User: What surface does this nanobody cover on its target, a DUF285 domain-containing protein from Phocaeicola?

Target: MSKLYKPGSLKELRELVNNETVCLGDIDTSLITDMSWLFCDSKRTDFDGLETWDTSHVTTMERMFLRAKYFNHPIGNWDVSSVTNMECIFCGCSNFISR

Starting nanobody: EVQLVESGGGLVQPGGSLRLSCAASGFTFNDYSMAWFRQAPGKEREGVSGIVIAVGFKYYADSVKGRFTISSDNAKNTVYLQMNSLRPEDTAVYYCARSSPDYGGRLSTSIVDYWGKGTLVTVSS

Folding the sequences together gives this model.
Amino acid sequence: MSKLYKPGSLKELRELVNNETVCLGDIDTSLITDMSWLFCDSKRTDFDGLETWDTSHVTTMERMFLRAKYFNHPIGNWDVSSVTNMECIFCGCSNFISR
Amino acid sequence: EVQLVESGGGLVQPGGSLRLSCAASGFTFNDYSMAWFRQAPGKEREGVSGIVIAVGFKYYADSVKGRFTISSDNAKNTVYLQMNSLRPEDTAVYYCARSSPDYGGRLSTSIVDYWGKGTLVTVSS
């Protein structure tokens, strides 16, 4: 099954994730090596499909979810073996803590 | 009261494998990150691997990448460290550690808010 979008750069990927009509599961991330700051200050409450992203070529996730206050989505199957920089990837993610 | 109880340490030959367990209690497990640290004789305690429980994000020190695997069983409030291809330099006391998920990706002792008492791993011929 092919996905609807195949961005070739972080700039293109960021434009897609900031477009509220785009489902994250429709994005083929196999060409992406840089995901730094991607969801910084994101107001998204729905991250469905994010678990399907190909992260195997990603080398940096620095501040990828910085202050993404509603982020609380399973990503345990991501292949992060190529990532060498994940500084502050979840800083300010307040939805990790239950009340 | 917070408790972190490690088990699974022992003596193993180089190239062997061990699986460490850390049973956690006294807090909402899903609200935290969990990590393994180790301290070899005469050395400072160093980070080995961590996991942000709520989202399952896993990370490793460069020295153990490809050989060690962290995992969790969230229903049992337990974190595991599968250690393969063990080397004599992996000999250390291994500590289970708890930290804020905001510090996910970091393996510094400064972010740890609670330590287990440790389990000894000896890799020797």

Expert: It covers a largely hydrophobic patch of loops and a short helix, including the target's Ile75, Val80, Met86, Ile89, Phe90 and Phe96. All structures and binding effects here are computed estimates, untested by experiment. Numbering is sequential along each chain, not an antibody scheme. Edits are in the binder, and the residues they contact are the target's.

User: Asp31 in CDR1 rests on Ile97 and hydrogen-bonds to Ser98. Does Asp31→Phe improve binding?

Expert: No, a large regression is predicted, with no reliable bound pose. A bulky, nonpolar ring probably suits this polar spot poorly.

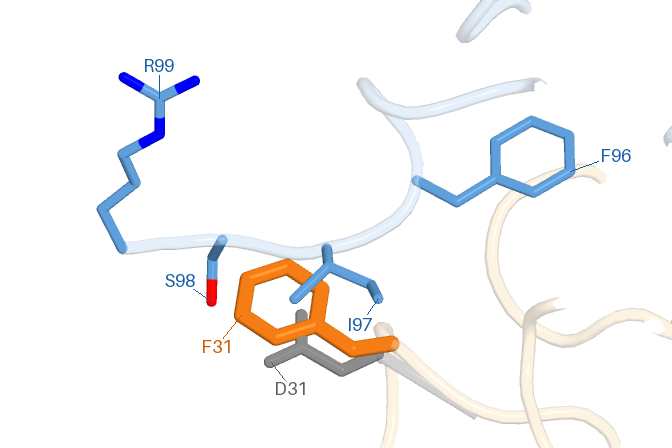
Asp31→Phe overlaid on the earlier pose near Ile97 and Ser98, with the old side chain gray, the new one orange and target residues blue. Only one of the repeated predictions is pictured each time, with dashes for its possible hydrogen bonds; the text follows the consensus of the predictions, so the two can differ.

User: Val55 in CDR2 nestles against Phe71, Asn72, His73, Ile75 and Phe96, while its backbone bonds to Ile75 and Gly76. Evaluate Val55→Ser: better, worse or equivalent?

Expert: Far worse in the prediction, and no convincing complex emerges. Small, polar serine likely cannot replace valine's hydrophobic packing.

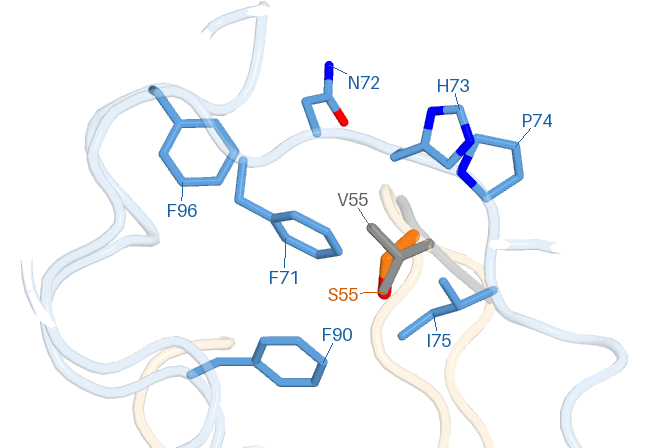
Val55→Ser with Phe71, His73, Ile75 and Phe96.

User: Asp102 in CDR3 grazes the stretch from Phe90 to Cys93. What does Asp102→Gln do?

Expert: Predicted binding becomes much weaker, and the binder's placement is uncertain. Such light contacts do not explain the loss.

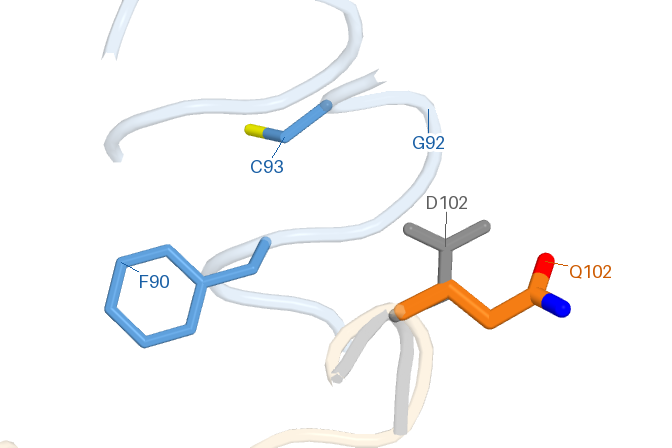
Asp102→Gln overlaid on the earlier pose beside Phe90, Gly92 and Cys93.

User: Asn30 in CDR1 only brushes Phe96. Is Asn30→Ser an improvement?

Expert: No, it is a large computed regression, without a dependable pose. Asparagine may support the loop's shape, but the contacts give no answer.

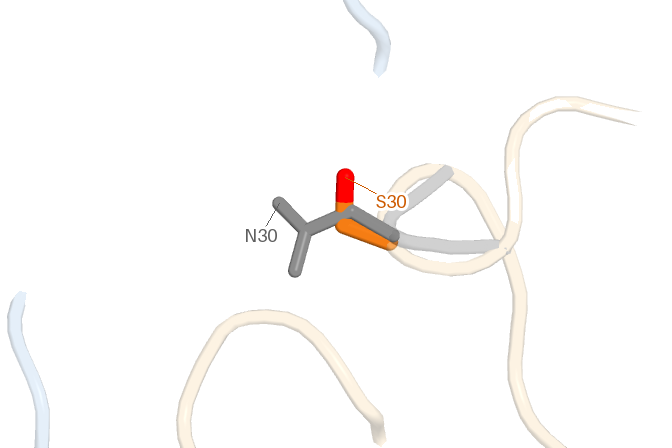
Asn30→Ser overlaid on the earlier pose, with no target residue near enough to draw.

User: Back at Asp102, on the edge of Phe90 to Cys93, how does Asp102→Glu rate?

Expert: It is a better predicted binder and becomes the working design. Glutamate skims the same residues, keeping the charge with a longer reach, though no new contact accounts for the gain.

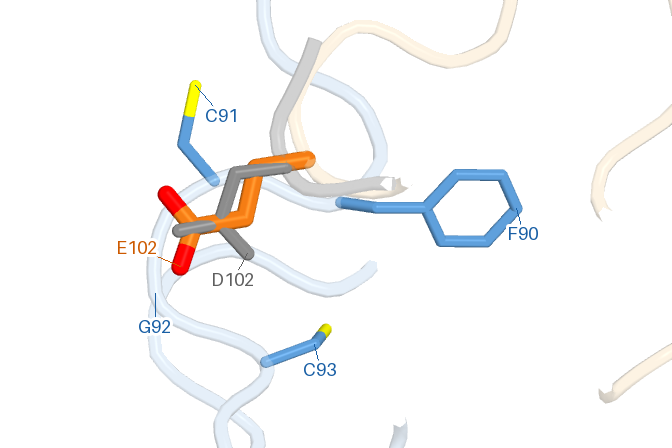
Asp102→Glu beside Phe90, Cys91, Gly92 and Cys93.

User: Tyr32 in CDR1 has no steady contact, and Gly56 in CDR2 lies lightly against Ile75 and Gly76. What follows from Tyr32→Asp/Gly56→Arg?

Expert: Modelled binding weakens. Asp32 forms a salt bridge with Arg99, but the binder's Arg98 now sits near that same positive charge, and Arg56 adds no firm contact. Repulsion or lost glycine flexibility could be responsible; the edits cannot be separated.

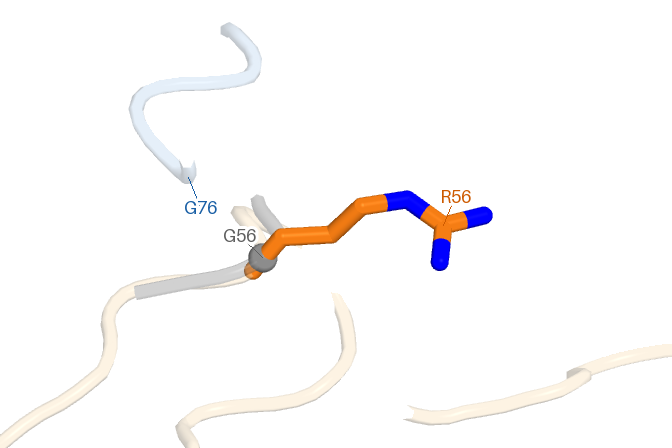
Gly56→Arg next to Gly76.

User: Asp31 touches Ile97 and bonds to Ser98, while Tyr32 has no regular partner. Does Asp31→Glu/Tyr32→His help?

Expert: No; predicted binding is about the same, so the working design stands. Glu31 keeps the Ile97 contact without the hydrogen bond, and His32 stays unengaged. That bond seems dispensable, at least with an acidic side chain here.

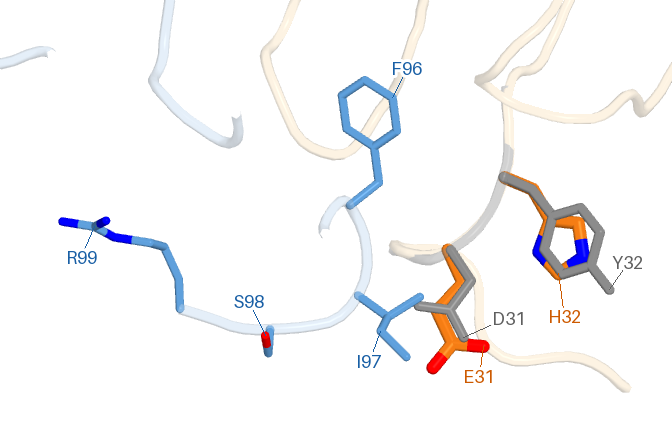
Asp31→Glu/Tyr32→His near Ile97, Ser98 and Arg99.

User: Glu102 sits loosely along Phe90 to Cys93. How would you judge Glu102→Tyr?

Expert: It is predicted to be far worse, with no trustworthy pose. The ring apparently finds no stable fit in this design, for reasons the contacts leave open.

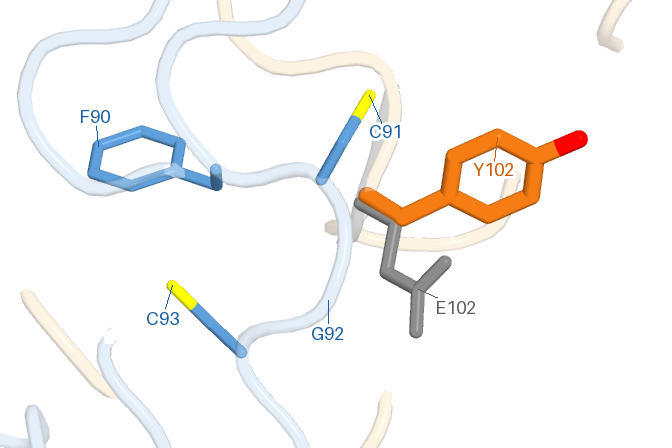
Glu102→Tyr overlaid on the earlier pose beside Phe90 to Cys93.

User: Asp31 meets Ile97 and Ser98, and Phe57 in CDR2 lies across Ile75, Val80, Met86, Ile89 and Phe90. What is the effect of Asp31→Val/Phe57→Ile?

Expert: Computed binding becomes much weaker. Val31 touches Phe96 instead, and Ile57 misses Met86 and Ile89. The binder's Val55 gains Phe90, but its Val52 loses Phe96 and its Tyr59 loses Met86. Both an underfilled hydrophobic patch and the lost polar group at 31 may contribute.

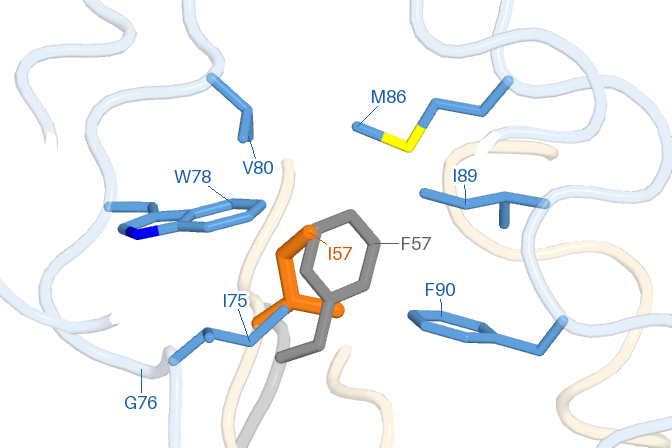
Phe57→Ile among Ile75, Val80, Met86, Ile89 and Phe90.

User: Tyr32 lacks a steady partner, while Val55 contacts Phe71 to His73, Ile75 and Phe96. Is Tyr32→Gln/Val55→Pro an advance?

Expert: No, a regression is predicted. Pro55 retains the backbone bonding, Ile75 and Phe96, but loses Phe71 to His73; Gln32 makes no lasting contact. Poorer filling at 55 is plausible, though the pair leaves blame uncertain.

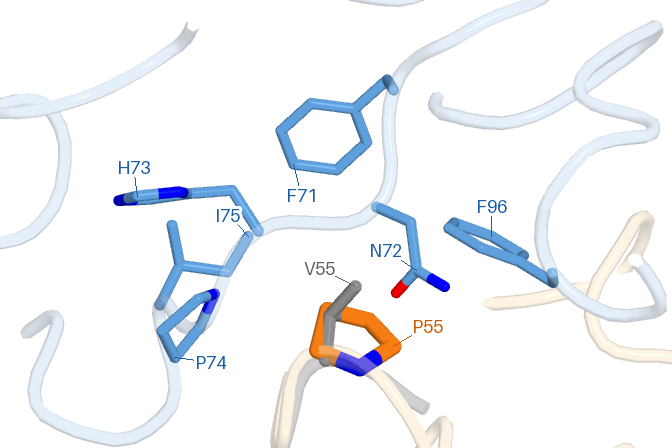
Val55→Pro with Phe71, Asn72, His73, Ile75 and Phe96.

User: Pro101 in CDR3 leans on Phe96, and Tyr32 remains free of the target. Evaluate Tyr32→Ser/Pro101→Leu.

Expert: A worse binder, by prediction. Leu101 reaches Cys93 as well as Phe96 and Ser32 holds nothing, while the binder's Val52 loses Phe96. Proline's rigidity may position the loops, or Tyr32 may support them.

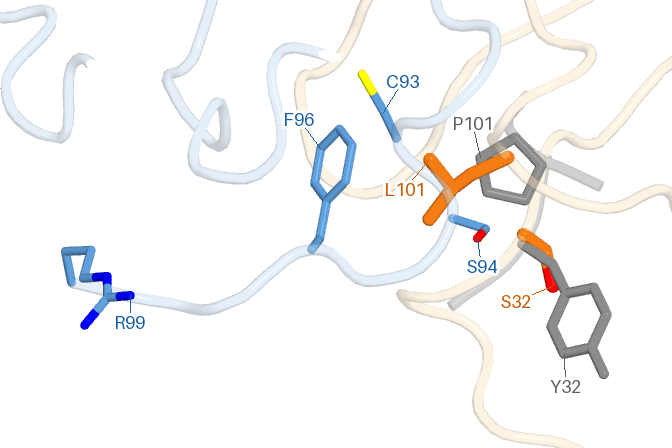
Tyr32→Ser/Pro101→Leu near Cys93, Phe96 and Arg99.

User: Met34 in CDR1 has no steady contact, and Gly104 in CDR3 skims Met86, Ile89 and Phe90. What does Met34→Ile/Gly104→Ala do?

Expert: Predicted binding strengthens, and both edits enter the working design. Ala104 settles on Phe90, and the binder's Arg106 gains a salt bridge with Glu87. The added methyl may fill a gap and steady CDR3, though Ile34 could help internally without touching the target.

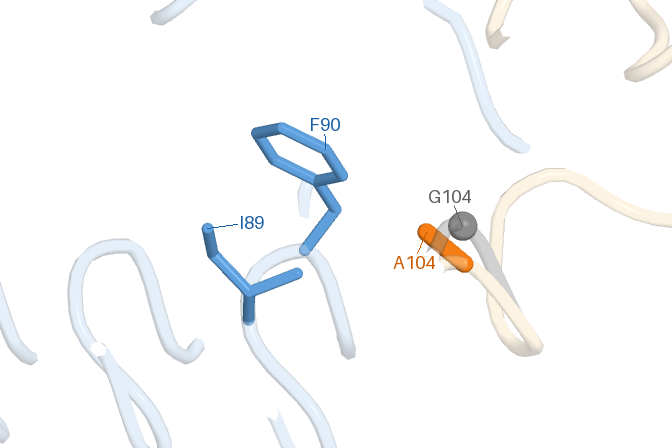
Gly104→Ala against Ile89 and Phe90.

User: With Ala104 resting on Phe90, does Ala104→Glu improve things?

Expert: No, the modelled regression is large. Glu104 still meets Phe90, but the binder's Arg106 loses Glu87. A long, charged side chain probably fits badly against this hydrophobic surface.

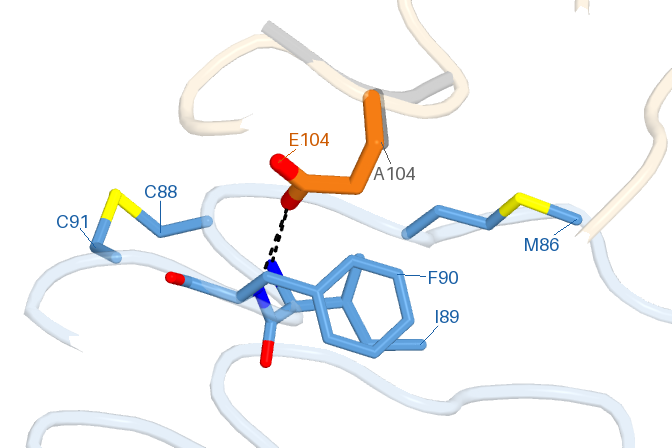
Ala104→Glu near Met86, Ile89 and Phe90.

User: At that same contact with Phe90, is Ala104→Phe better, worse or equivalent?

Expert: Far worse computationally, with no credible docking. Since charged and aromatic replacements both fare badly, room here is likely limited.

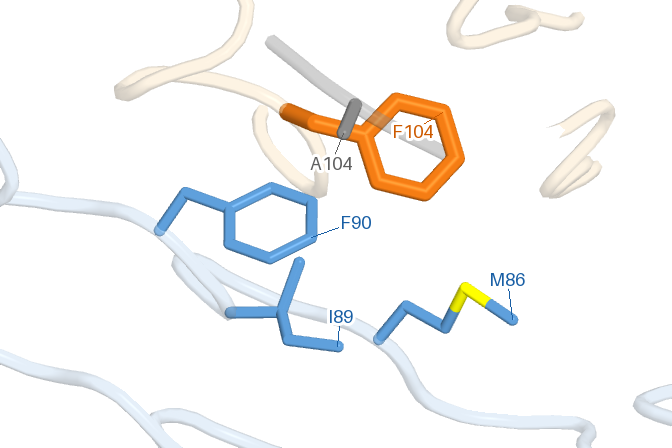
Ala104→Phe near Met86, Ile89 and Phe90.

User: Arg106 in CDR3 pairs with Glu87. What consequence does Arg106→Asn have?

Expert: Essentially none is predicted, and Arg106 stays. Asn106 has no stable contact, so the salt bridge seems to add little, perhaps because water competes for both charges.

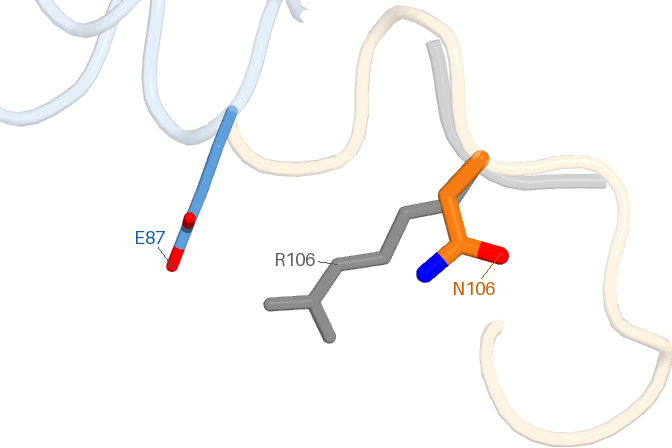
Arg106→Asn near Glu87.

User: In CDR2, Val52 presses on Phe90 and Phe96, and Lys58 grazes Gly76 and Val80. Does Val52→Ile/Lys58→Arg bind better?

Expert: No, it is predicted to regress. Ile52 keeps both rings and Arg58 bonds to the Gly76 backbone, but the binder's Val55 loses Phe71. Either larger side chain may nudge CDR2 out of position.

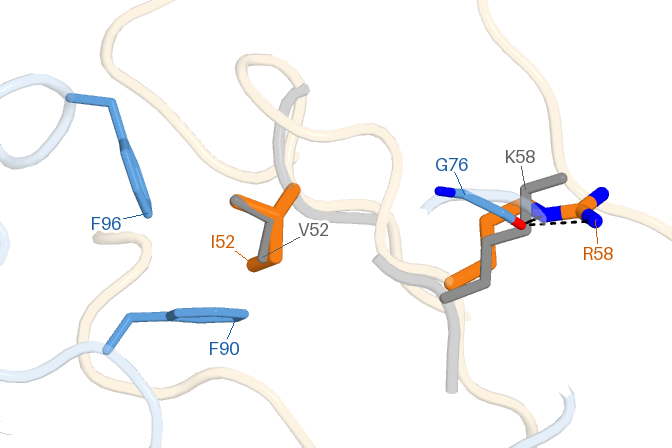
Val52→Ile/Lys58→Arg with Gly76, Phe90 and Phe96.

User: In the present working design, Glu102 rests against Ile97. Evaluate Glu102→Tyr here.

Expert: It is a better predicted binder and is carried forward. Tyr102 lies against Phe90, Cys93 and Ile97 and hydrogen-bonds to the Cys93 backbone. The binder's Asp31 regains Ile97 and the Ser98 backbone, while its Pro101 gives up Ile97. This edit fares very badly without Met34→Ile/Gly104→Ala, so that pair probably arranges CDR3 to accommodate the ring.

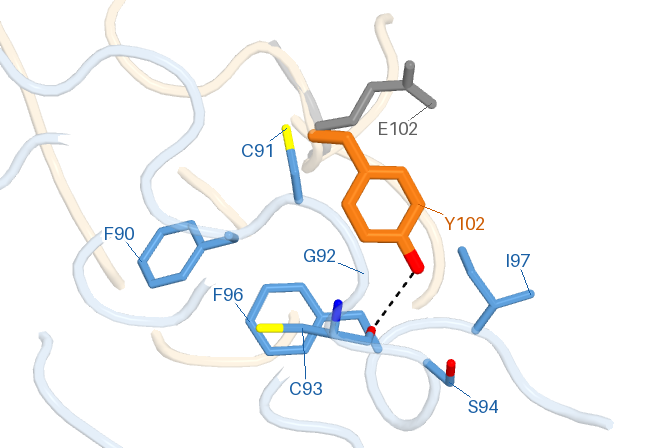
Glu102→Tyr with Phe90, Cys93, Phe96 and Ile97.

User: Phe57 still spans Ile75, Val80, Met86, Ile89 and Phe90. What comes of Phe57→Leu?

Expert: Binding is expected to weaken. Leu57 loses Ile89, the binder's Val52 loses Phe96, and its Asp31 no longer bonds to Ser98. Its Val55 and Tyr102 pick up Phe90 and Cys91 respectively, without making up the loss. The smaller side chain likely lets the whole binder shift.

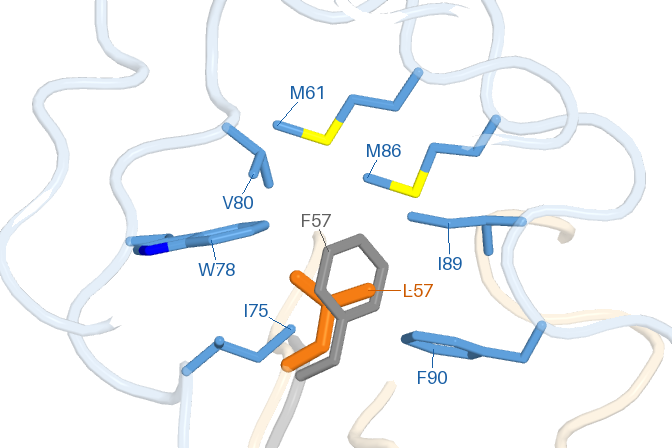
Phe57→Leu among Ile75, Val80, Met86, Ile89 and Phe90.

User: Tyr59 in CDR2 touches Met86, and Arg106 pairs with Glu87. Is Tyr59→Phe/Arg106→Lys an improvement?

Expert: No; computed binding is neither better nor worse, so neither edit is kept. Phe59 holds Met86, Lys106 forms no steady bridge, and the binder's Tyr102 adds Phe96. The hydroxyl at 59 and the salt bridge both appear optional.

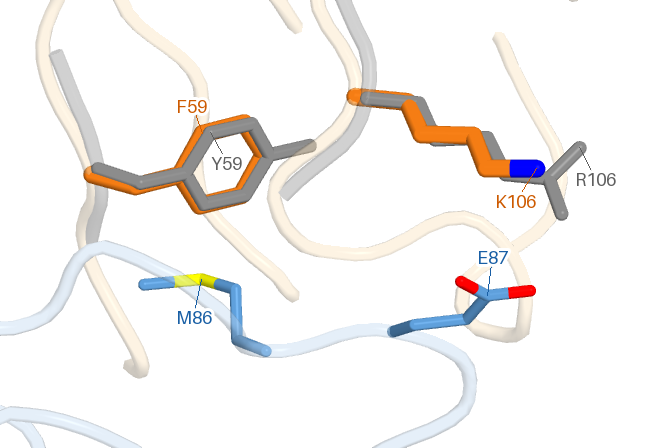
Tyr59→Phe/Arg106→Lys beside Met86 and Glu87.

User: Which design is best overall?

Expert: The one carrying Met34→Ile/Asp102→Tyr/Gly104→Ala, predicted to bind far better than the start, with a confidently modelled interface.

Final sequence: EVQLVESGGGLVQPGGSLRLSCAASGFTFNDYSIAWFRQAPGKEREGVSGIVIAVGFKYYADSVKGRFTISSDNAKNTVYLQMNSLRPEDTAVYYCARSSPYYAGRLSTSIVDYWGKGTLVTVSS

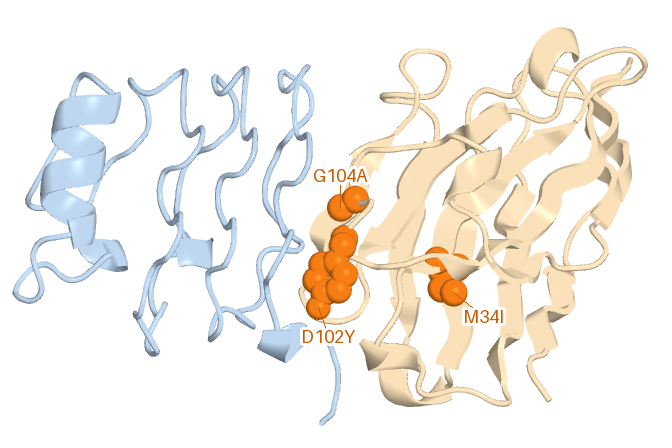
The final complex, with the target pale blue, the binder pale orange and side chains that differ from the start as orange spheres.

User: What does this target want from a binder?

Expert: The predictions favor a close hydrophobic fit. In the binder's CDR2, that means a full aromatic ring at 57, valine at 55 with its backbone bonded to the target's, and valine at 52. In CDR3, they favor Pro101 on the target's Phe96, small Ala104 on its Phe90, and Tyr102 along its Cys93 and Ile97, though tyrosine succeeds only alongside Ile34 and Ala104. In CDR1, they favor Asn30 and an acidic residue at 31, while binder positions 59 and 106 tolerate the changes tried.

They argue against serine at 55, smaller aliphatic residues at 57, bulk or charge at 104, and hydrophobic residues at 31. An extra salt bridge or hydrogen bond does not by itself bring a predicted gain, especially when the surrounding packing suffers.